# Reading a nanobody interface, one substitution at a time

The binder covers a patch of strand and loop surface rich in positive charge, with tyrosines and a few aliphatic side chains between the lysines and arginines. The target is a DUF2187 domain-containing protein from Bacillus, and the binder is a nanobody. Both the complexes and the verdicts on binding here are computed from predicted structures; nothing is measured.

Target sequence: MQAKIGETIVFERDGMEITGIVIKKYERSILIEIVTVMGGDFPYDRTVVNHKKYRLCIDKNKWETFYV

Starting nanobody, the first template: EVQLVESGGGLVQPGGSLRLSCAASGRTDGLVLMAWFRQAPGQEREFVAGIELEDDIPLYADSVRGRFTNSRDNSKNTLYLQMNSLRAEDTAVYYCAASSDIDTDEFDRPEDYGYWGQGTLVTVSS

Backbone model:
């Protein structure tokens, strides 16, 4: 499943957990704006992430999320 | 075959400004990313700033964000780097690089760029 422009994704790089908002989509990757960084310092404002290396961030307030 | 030619380097005082240019020629219609890297003596080349060429989306290292600005001349395939508020630690040889592939995991690795210029020296010294 590939993320769409405007969606939030999470990926791991160099021991960090990083989230970002998709601003452009390519055949095998996305360009994202960095939102959060946990576990280190990611020294760039934007980056590229391969489609195989990220997950969509699931919004817990969606009605279809009912494992509680 | 793409050729990149940098210009605009020189000696400048701390707090000063320079504008670097990178003229791209040849078969440039396949390029999707252009970037500036820099290398100080005894250091590895480090990413400074880039621009995604379809929508002119800039990317910056945190060390230069707010001080350096990428821009392009749409008619001439020329990438500019406006460097303001220069500091001694900005002293380096600056290289222009380009890639025909945005589908990499990391934009900041020199080995992912297929085309390179000769470099232009920027010295920031009082």

Numbering is sequential along each chain, not an antibody scheme. In the starting model, CDR2 of the binder brings Glu52, Glu54 and Asp55 to the target's Lys24, while Ile57 and Leu59 lie against Leu31 and Arg46. CDR3 reaches Tyr26, Arg28, Tyr44 and Lys53. Each mutant below carries one substitution in the current template, which changes only when a mutant is predicted to bind better.

## 1. I57V

Q: Ile57 sits in CDR2 of the binder, packed against the target's Lys24, Leu31 and Arg46. Valine is also aliphatic, but one carbon shorter. Is the I57V variant worth pursuing for binding?

A: No, it is predicted to bind far worse, and the template stays. The model has no trustworthy placement for this mutant, so there are no new contacts to read. Valine's smaller size probably fills this spot less well.

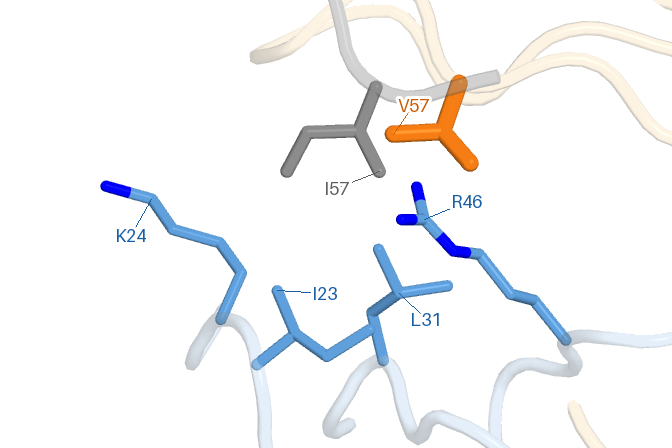
I57V, with the old side chain in gray, the new one in orange and the target's Ile23, Lys24, Leu31 and Arg46 in blue. The close-ups each come from a single predicted structure, whose polar contacts are dashed; the discussion ignores those that don't recur across predictions.

## 2. P58D

Q: Next to it in CDR2, Pro58 uses its backbone to hydrogen-bond the target's Arg46. I would like to ask, if you don't mind, whether P58D is bad news for the binding of the binder.

A: Yes, it's bad news: binding is predicted to be worse, and the template is kept. Yet Asp58 keeps the backbone hydrogen bond, and the binder's Arg65 even gains a salt bridge with the target's Asp45. The contacts don't explain the loss.

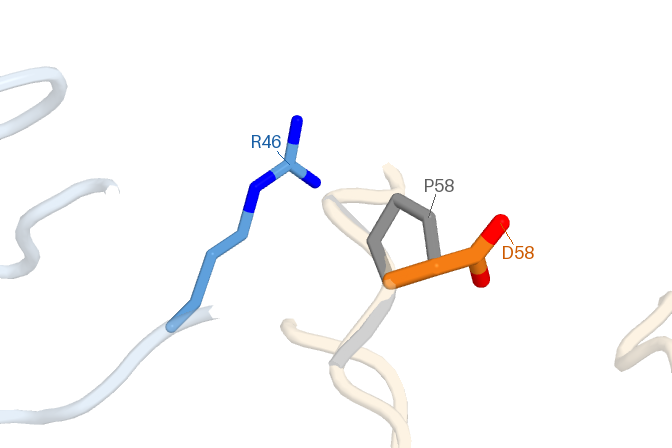
P58D beside the target's Arg46.

## 3. P58Y

Q: The same proline, with the same backbone hydrogen bond to the target's Arg46, can instead become a large aromatic residue. Is the interaction with the target likely to be reinforced by P58Y?

A: No, it is likely undermined; the prediction is worse binding, and the template stands. Tyr58 keeps the backbone bond, and Arg65 again pairs with the target's Asp45. As with aspartate, the listed contacts leave the drop unexplained.

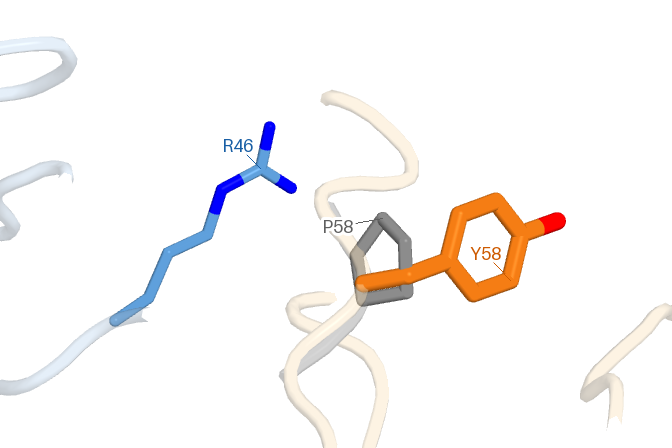
P58Y beside the target's Arg46.

## 4. D108H

Q: Asp108, in CDR3, packs on the target's Tyr44 and hydrogen-bonds to it. Histidine swaps the negative charge for an aromatic ring that is still polar. With respect to the target, does the D108H variant of the binder bind more tightly than the template?

A: Yes, it is predicted to bind more tightly, and it becomes the new template. His108 packs on the target's Phe42 as well as Tyr44, and its side chain hydrogen-bonds to the backbone of Arg46. The binder's Phe107 loses its packing on Tyr44. An aromatic, polar side chain probably suits this mixed surface better than a small acid.

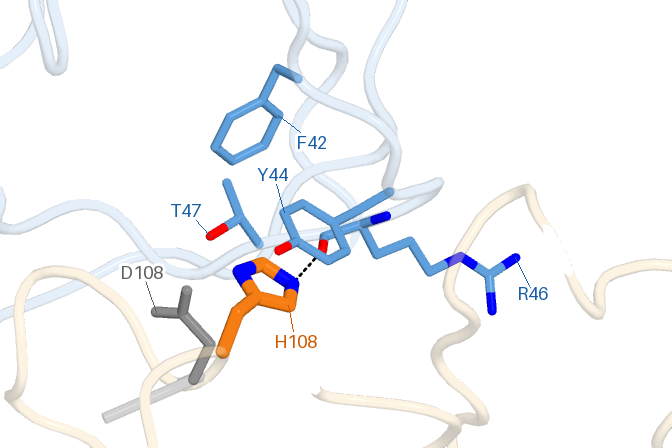
D108H with the target's Phe42, Tyr44, Arg46 and Thr47.

## 5. D55Q

Q: Asp55 in CDR2 packs on the target's Lys24 and forms a salt bridge with it. Glutamine is polar but uncharged. Is it true, as my colleague thinks, that the D55Q variant binds the target more poorly than the template? I would value your opinion.

A: Yes, your colleague is right, as far as the prediction goes: binding is worse, and the template is unchanged. Gln55 still packs on Lys24 but cannot form the salt bridge. The binder's Glu52 also loses its salt bridge with Lys24 and its hydrogen bond to Tyr26. Losing negative charge beside a lysine is the likely cause.

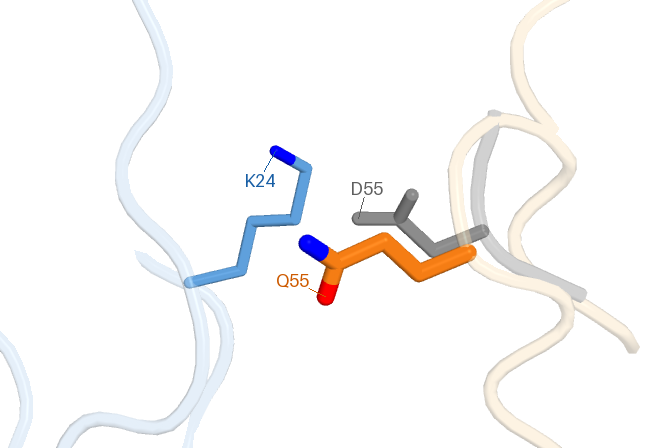
D55Q beside the target's Lys24.

## 6. H108R

Q: His108, now in the template, packs on the target's Phe42 and Tyr44 and hydrogen-bonds to the backbone of Arg46. Arginine is longer and positively charged. Is the H108R variant worth pursuing for binding?

A: No, it is predicted to bind worse, and histidine stays. Arg108 still packs on Phe42 and Tyr44 and gains a salt bridge with the target's Asp14, but the hydrogen bond to Arg46 is gone. Elsewhere, Ile102 gains packing on Val48 and Phe107 on Tyr44. The new charge pair apparently doesn't repay what is lost, perhaps because this surface is already rich in positive charge.

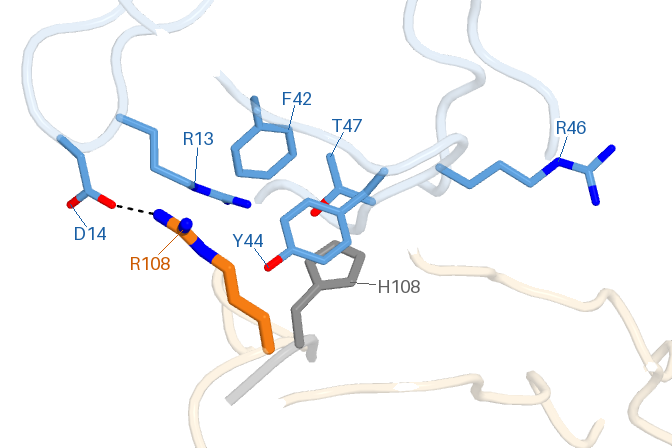
H108R with the target's Arg13, Asp14, Phe42, Tyr44, Arg46 and Thr47.

## 7. D55N

Q: Back at Asp55, with its packing and salt bridge on the target's Lys24, asparagine nearly preserves the size while removing the charge. I would like to ask, if you don't mind, whether D55N is bad news for the binding of the binder.

A: Yes, it's bad news; the predicted binding is worse, and the template holds. Asn55 keeps the packing only, and Glu52 and Glu54 both lose their salt bridges with Lys24. With size almost constant, the missing charge is again the likely reason.

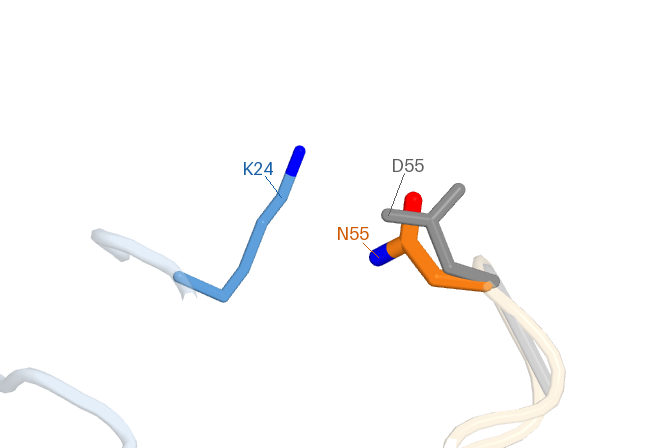
D55N beside the target's Lys24.

## 8. I102V

Q: Ile102 in CDR3 packs on the target's Tyr26, and its backbone hydrogen-bonds to Ser29. Is the interaction with the target likely to be reinforced by I102V?

A: No, it is likely undermined: binding is predicted to be worse, and isoleucine remains. Val102 shows the same packing and the same backbone bond, so the contact list doesn't account for the result. Valine's smaller size may matter.

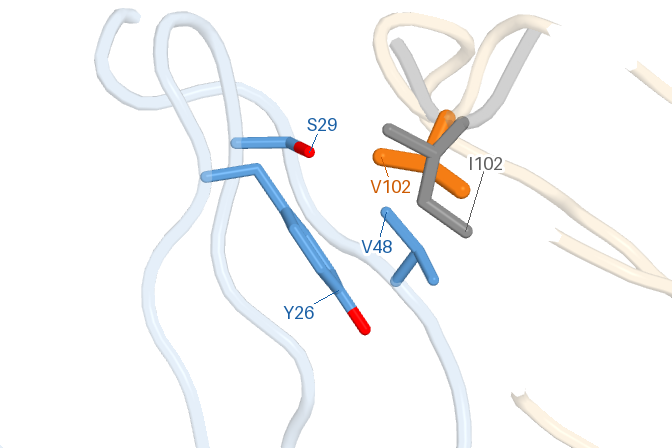
I102V with the target's Tyr26, Ser29 and Val48.

## 9. I102L

Q: Leucine at the same position matches isoleucine in size but branches differently. The old contacts are again Tyr26 and Ser29 of the target. With respect to the target, does the I102L variant of the binder bind more tightly than the template?

A: No, predicted binding is essentially unchanged, and the template is kept. Leu102 packs on Tyr26 and keeps the backbone bond to Ser29. Together with the valine mutant, this suggests that aliphatic bulk counts for more here than its exact shape.

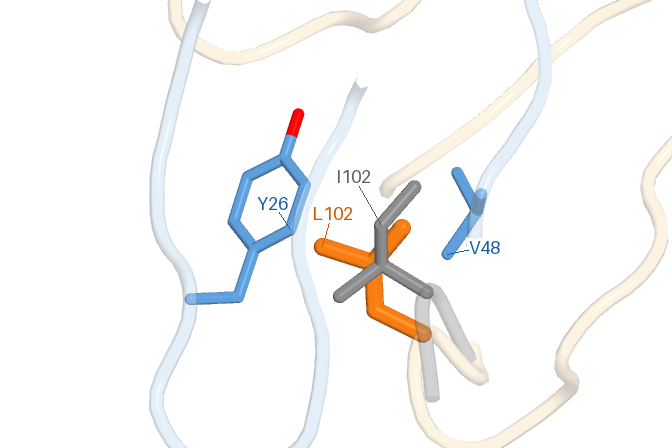
I102L with the target's Tyr26 and Val48.

## 10. D55L

Q: Asp55, which packs on and pairs with the target's Lys24, can also be replaced by a greasy side chain. Is it true, as my colleague thinks, that the D55L variant binds the target more poorly than the template? I would value your opinion.

A: Yes, your colleague's view matches the prediction: binding is worse, and aspartate stays. Leu55 packs on Lys24 without a salt bridge. Glu52 gains packing on Leu31 and Ile102 on Val48, while Ile57 loses Lys24. Extra greasy contact seems a poor substitute for opposite charge at this lysine.

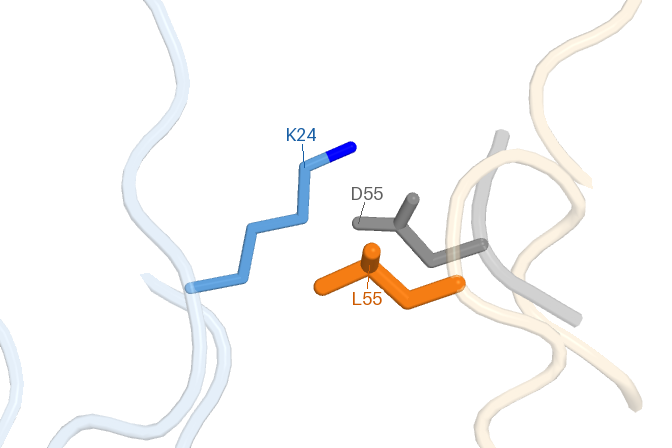
D55L beside the target's Lys24.

## 11. I57F

Q: Ile57, lying against the target's Lys24, Leu31 and Arg46, now meets a larger, aromatic replacement. Is the I57F variant worth pursuing for binding?

A: No, the model expects it to bind worse, and the template is unchanged. Phe57 packs on Ile23, Lys24 and Leu31 but no longer on Arg46. Since the smaller valine also does poorly, the site probably favors isoleucine's intermediate size.

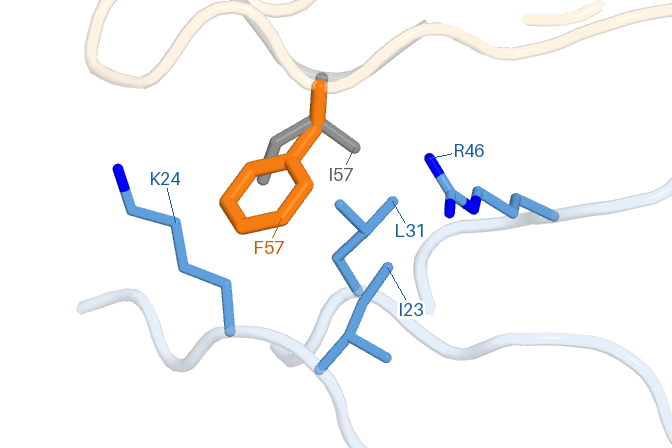
I57F with the target's Ile23, Lys24, Leu31 and Arg46.

## 12. L59R

Q: Leu59, near the end of CDR2, packs on the target's Arg46. Arginine is longer and carries a positive charge. I would like to ask, if you don't mind, whether L59R is bad news for the binding of the binder.

A: Yes, it's very bad news: binding is predicted to be far worse, and leucine stays. The mutant has no reliable modelled placement, so its contacts can't be read. Setting one positive charge near another is a likely problem.

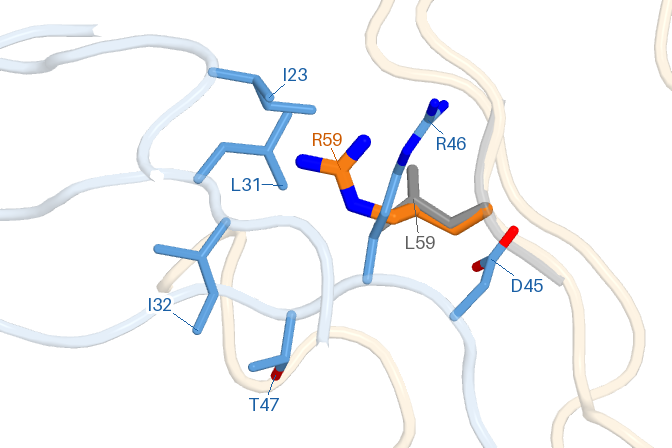
L59R laid onto the earlier design's pose, with the target's Ile23, Leu31, Ile32, Asp45, Arg46 and Thr47.

## 13. E52L

Q: Glu52 in CDR2 packs on the target's Lys24 and Tyr26, with a salt bridge to the lysine and a hydrogen bond to the tyrosine. Is the interaction with the target likely to be reinforced by E52L?

A: No, it is likely undermined, with worse predicted binding; the template stands. Leu52 packs on Tyr26 and Leu31, but both polar links vanish. Asp55 also loses its packing on Lys24, and Ile102 its backbone bond to Ser29. A greasy side chain cannot answer the lysine's charge, which probably weighs most.

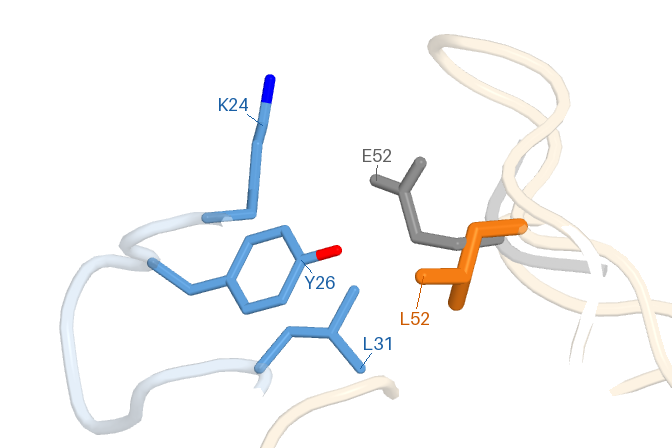
E52L with the target's Lys24, Tyr26 and Leu31.

## 14. P58W

Q: Pro58, whose backbone bonds to the target's Arg46, faces the bulkiest aromatic residue. With respect to the target, does the P58W variant of the binder bind more tightly than the template?

A: No; binding is predicted to be weaker, and proline is retained. Trp58 keeps the backbone hydrogen bond and adds no listed contact. Once more the contacts offer no explanation, though all three replacements share the loss of proline.

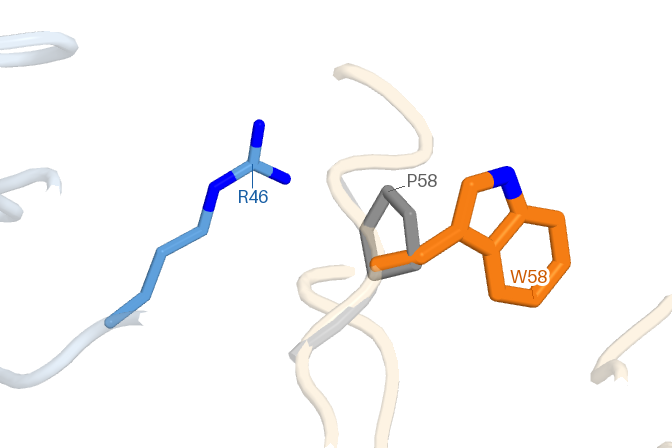
P58W beside the target's Arg46.

## 15. E52A

Q: Alanine at position 52 trims away most of the side chain that holds the target's Lys24 and Tyr26. Is it true, as my colleague thinks, that the E52A variant binds the target more poorly than the template? I would value your opinion.

A: Yes, your colleague is right, and the predicted loss is large; the template stays. No dependable placement emerges for this mutant, so new contacts are unknown. Alanine has neither the charge nor the size to replace glutamate's contacts, which fits the result.

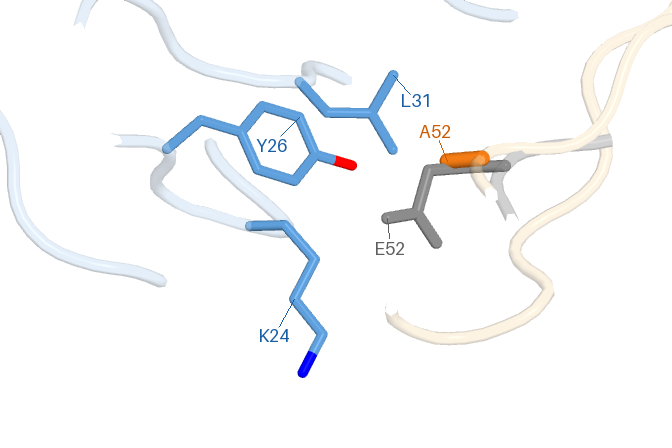
E52A with the target's Lys24, Tyr26 and Leu31.

## 16. E106D

Q: Glu106 in CDR3 packs on the target's Arg13 but lies close to Asp14, a like charge. Aspartate is shorter and equally negative. Is the E106D variant worth pursuing for binding?

A: Not for binding; it's predicted to be about unchanged, so the template is kept. Asp106 packs on Arg13 and forms a salt bridge with it, and the binder's Asp103 gains hydrogen bonds to Ser29. Why these gains bring no benefit isn't clear from the contacts.

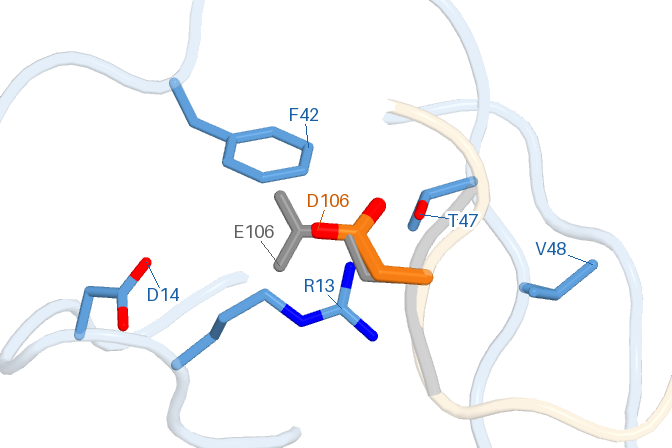
E106D with the target's Arg13, Asp14, Phe42, Thr47 and Val48.

## 17. E106N

Q: Asparagine at the same position removes the charge altogether. The old glutamate still packs on the target's Arg13 and sits near Asp14. I would like to ask, if you don't mind, whether E106N is bad news for the binding of the binder.

A: No, it's good news: the mutant is predicted to bind better and becomes the new template. Asn106 keeps the packing on Arg13, and the like-charge approach to Asp14 is gone. Relief from that repulsion is the likely reason.

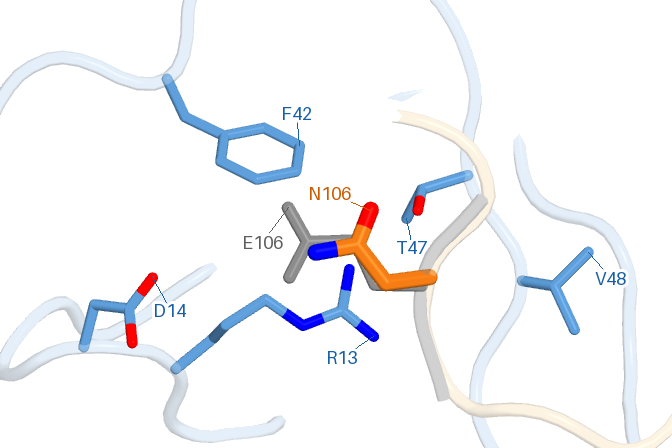
E106N with the target's Arg13, Asp14, Phe42, Thr47 and Val48.

## 18. H108D

Q: In this template, His108 packs on the target's Phe42, Tyr44 and Thr47 and hydrogen-bonds to the backbone of Arg46. Aspartate is the residue the starting design had here. Is the interaction with the target likely to be reinforced by H108D?

A: No, it is likely undermined; predicted binding is worse, and histidine stays. Asp108 packs only on Tyr44 and loses the bond to Arg46. Leu59 gains Leu31, while Phe107 trades Val48 for Tyr44. The smaller, non-aromatic acid probably covers less of this surface.

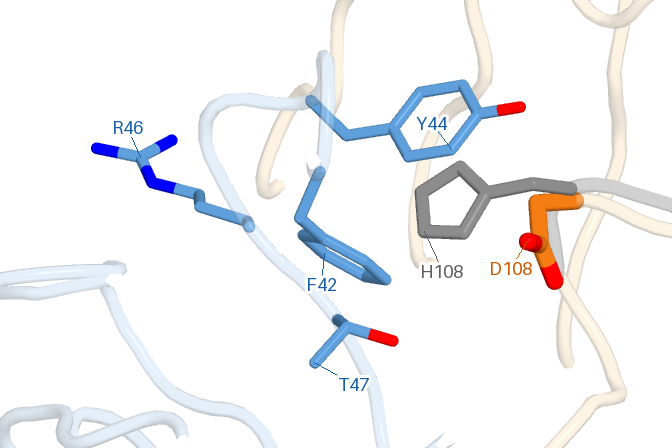
H108D with the target's Phe42, Tyr44, Arg46 and Thr47.

## 19. F107I

Q: Phe107 in CDR3 packs on the target's Val48. Isoleucine is smaller and aliphatic. With respect to the target, does the F107I variant of the binder bind more tightly than the template?

A: Yes, it is predicted to bind more tightly, and it is carried forward. Ile107 packs on Thr47 as well as Val48. A compact aliphatic side chain probably matches these neighbors better than a broad ring.

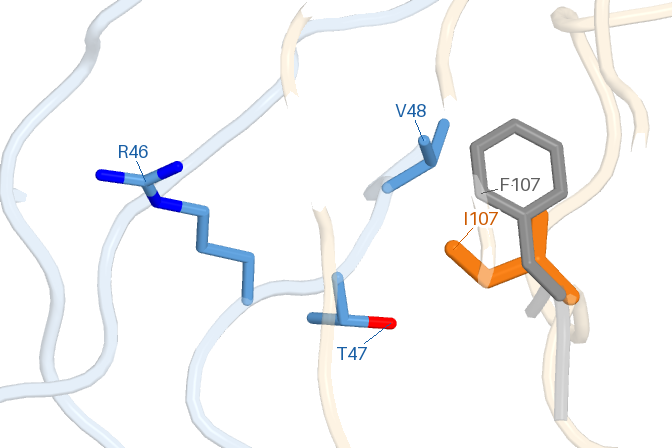
F107I with the target's Arg46, Thr47 and Val48.

## The best design

The last template is the overall best. It differs from the start by E106N, F107I and D108H, all in CDR3, and is predicted to bind far better than the starting design.

Final sequence: EVQLVESGGGLVQPGGSLRLSCAASGRTDGLVLMAWFRQAPGQEREFVAGIELEDDIPLYADSVRGRFTNSRDNSKNTLYLQMNSLRAEDTAVYYCAASSDIDTDNIHRPEDYGYWGQGTLVTVSS

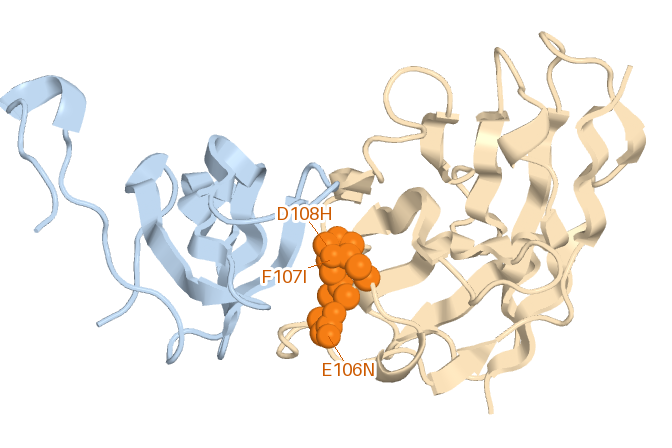
The whole final complex, with the target in pale blue, the binder in pale orange and the side chains that differ from the start as orange spheres.

## What this target wants from a binder

The predictions favor negative charge in CDR2 facing the target's Lys24. Position 52 wants glutamate and position 55 aspartate; neutral replacements do worse at both, even when they keep some packing. Glu54 also pairs with Lys24, but no substitution tests it directly.

Beside this charged cluster, position 57 favors isoleucine over both valine and phenylalanine. Position 59 holds a leucine against Arg46, and arginine there is predicted to be very costly; other residues remain untested. Proline is best of the four residues tried at 58, for reasons the contacts don't show.

In CDR3, position 102 accepts isoleucine or leucine, but not the smaller valine. Position 106, near both Arg13 and Asp14, favors neutral asparagine over either acid. Position 107 favors isoleucine against Thr47 and Val48, and position 108 favors histidine, which combines aromatic packing with a hydrogen bond to the backbone of Arg46. Asp103 and Asp105 also make polar contacts, with Arg28 and Lys53 among their partners, and are sensible to keep, though untested.

What to avoid, then, is giving up negative charge at Lys24, adding positive charge at positions 59 or 108, placing an acid near Asp14, and assuming that a preserved contact means preserved binding.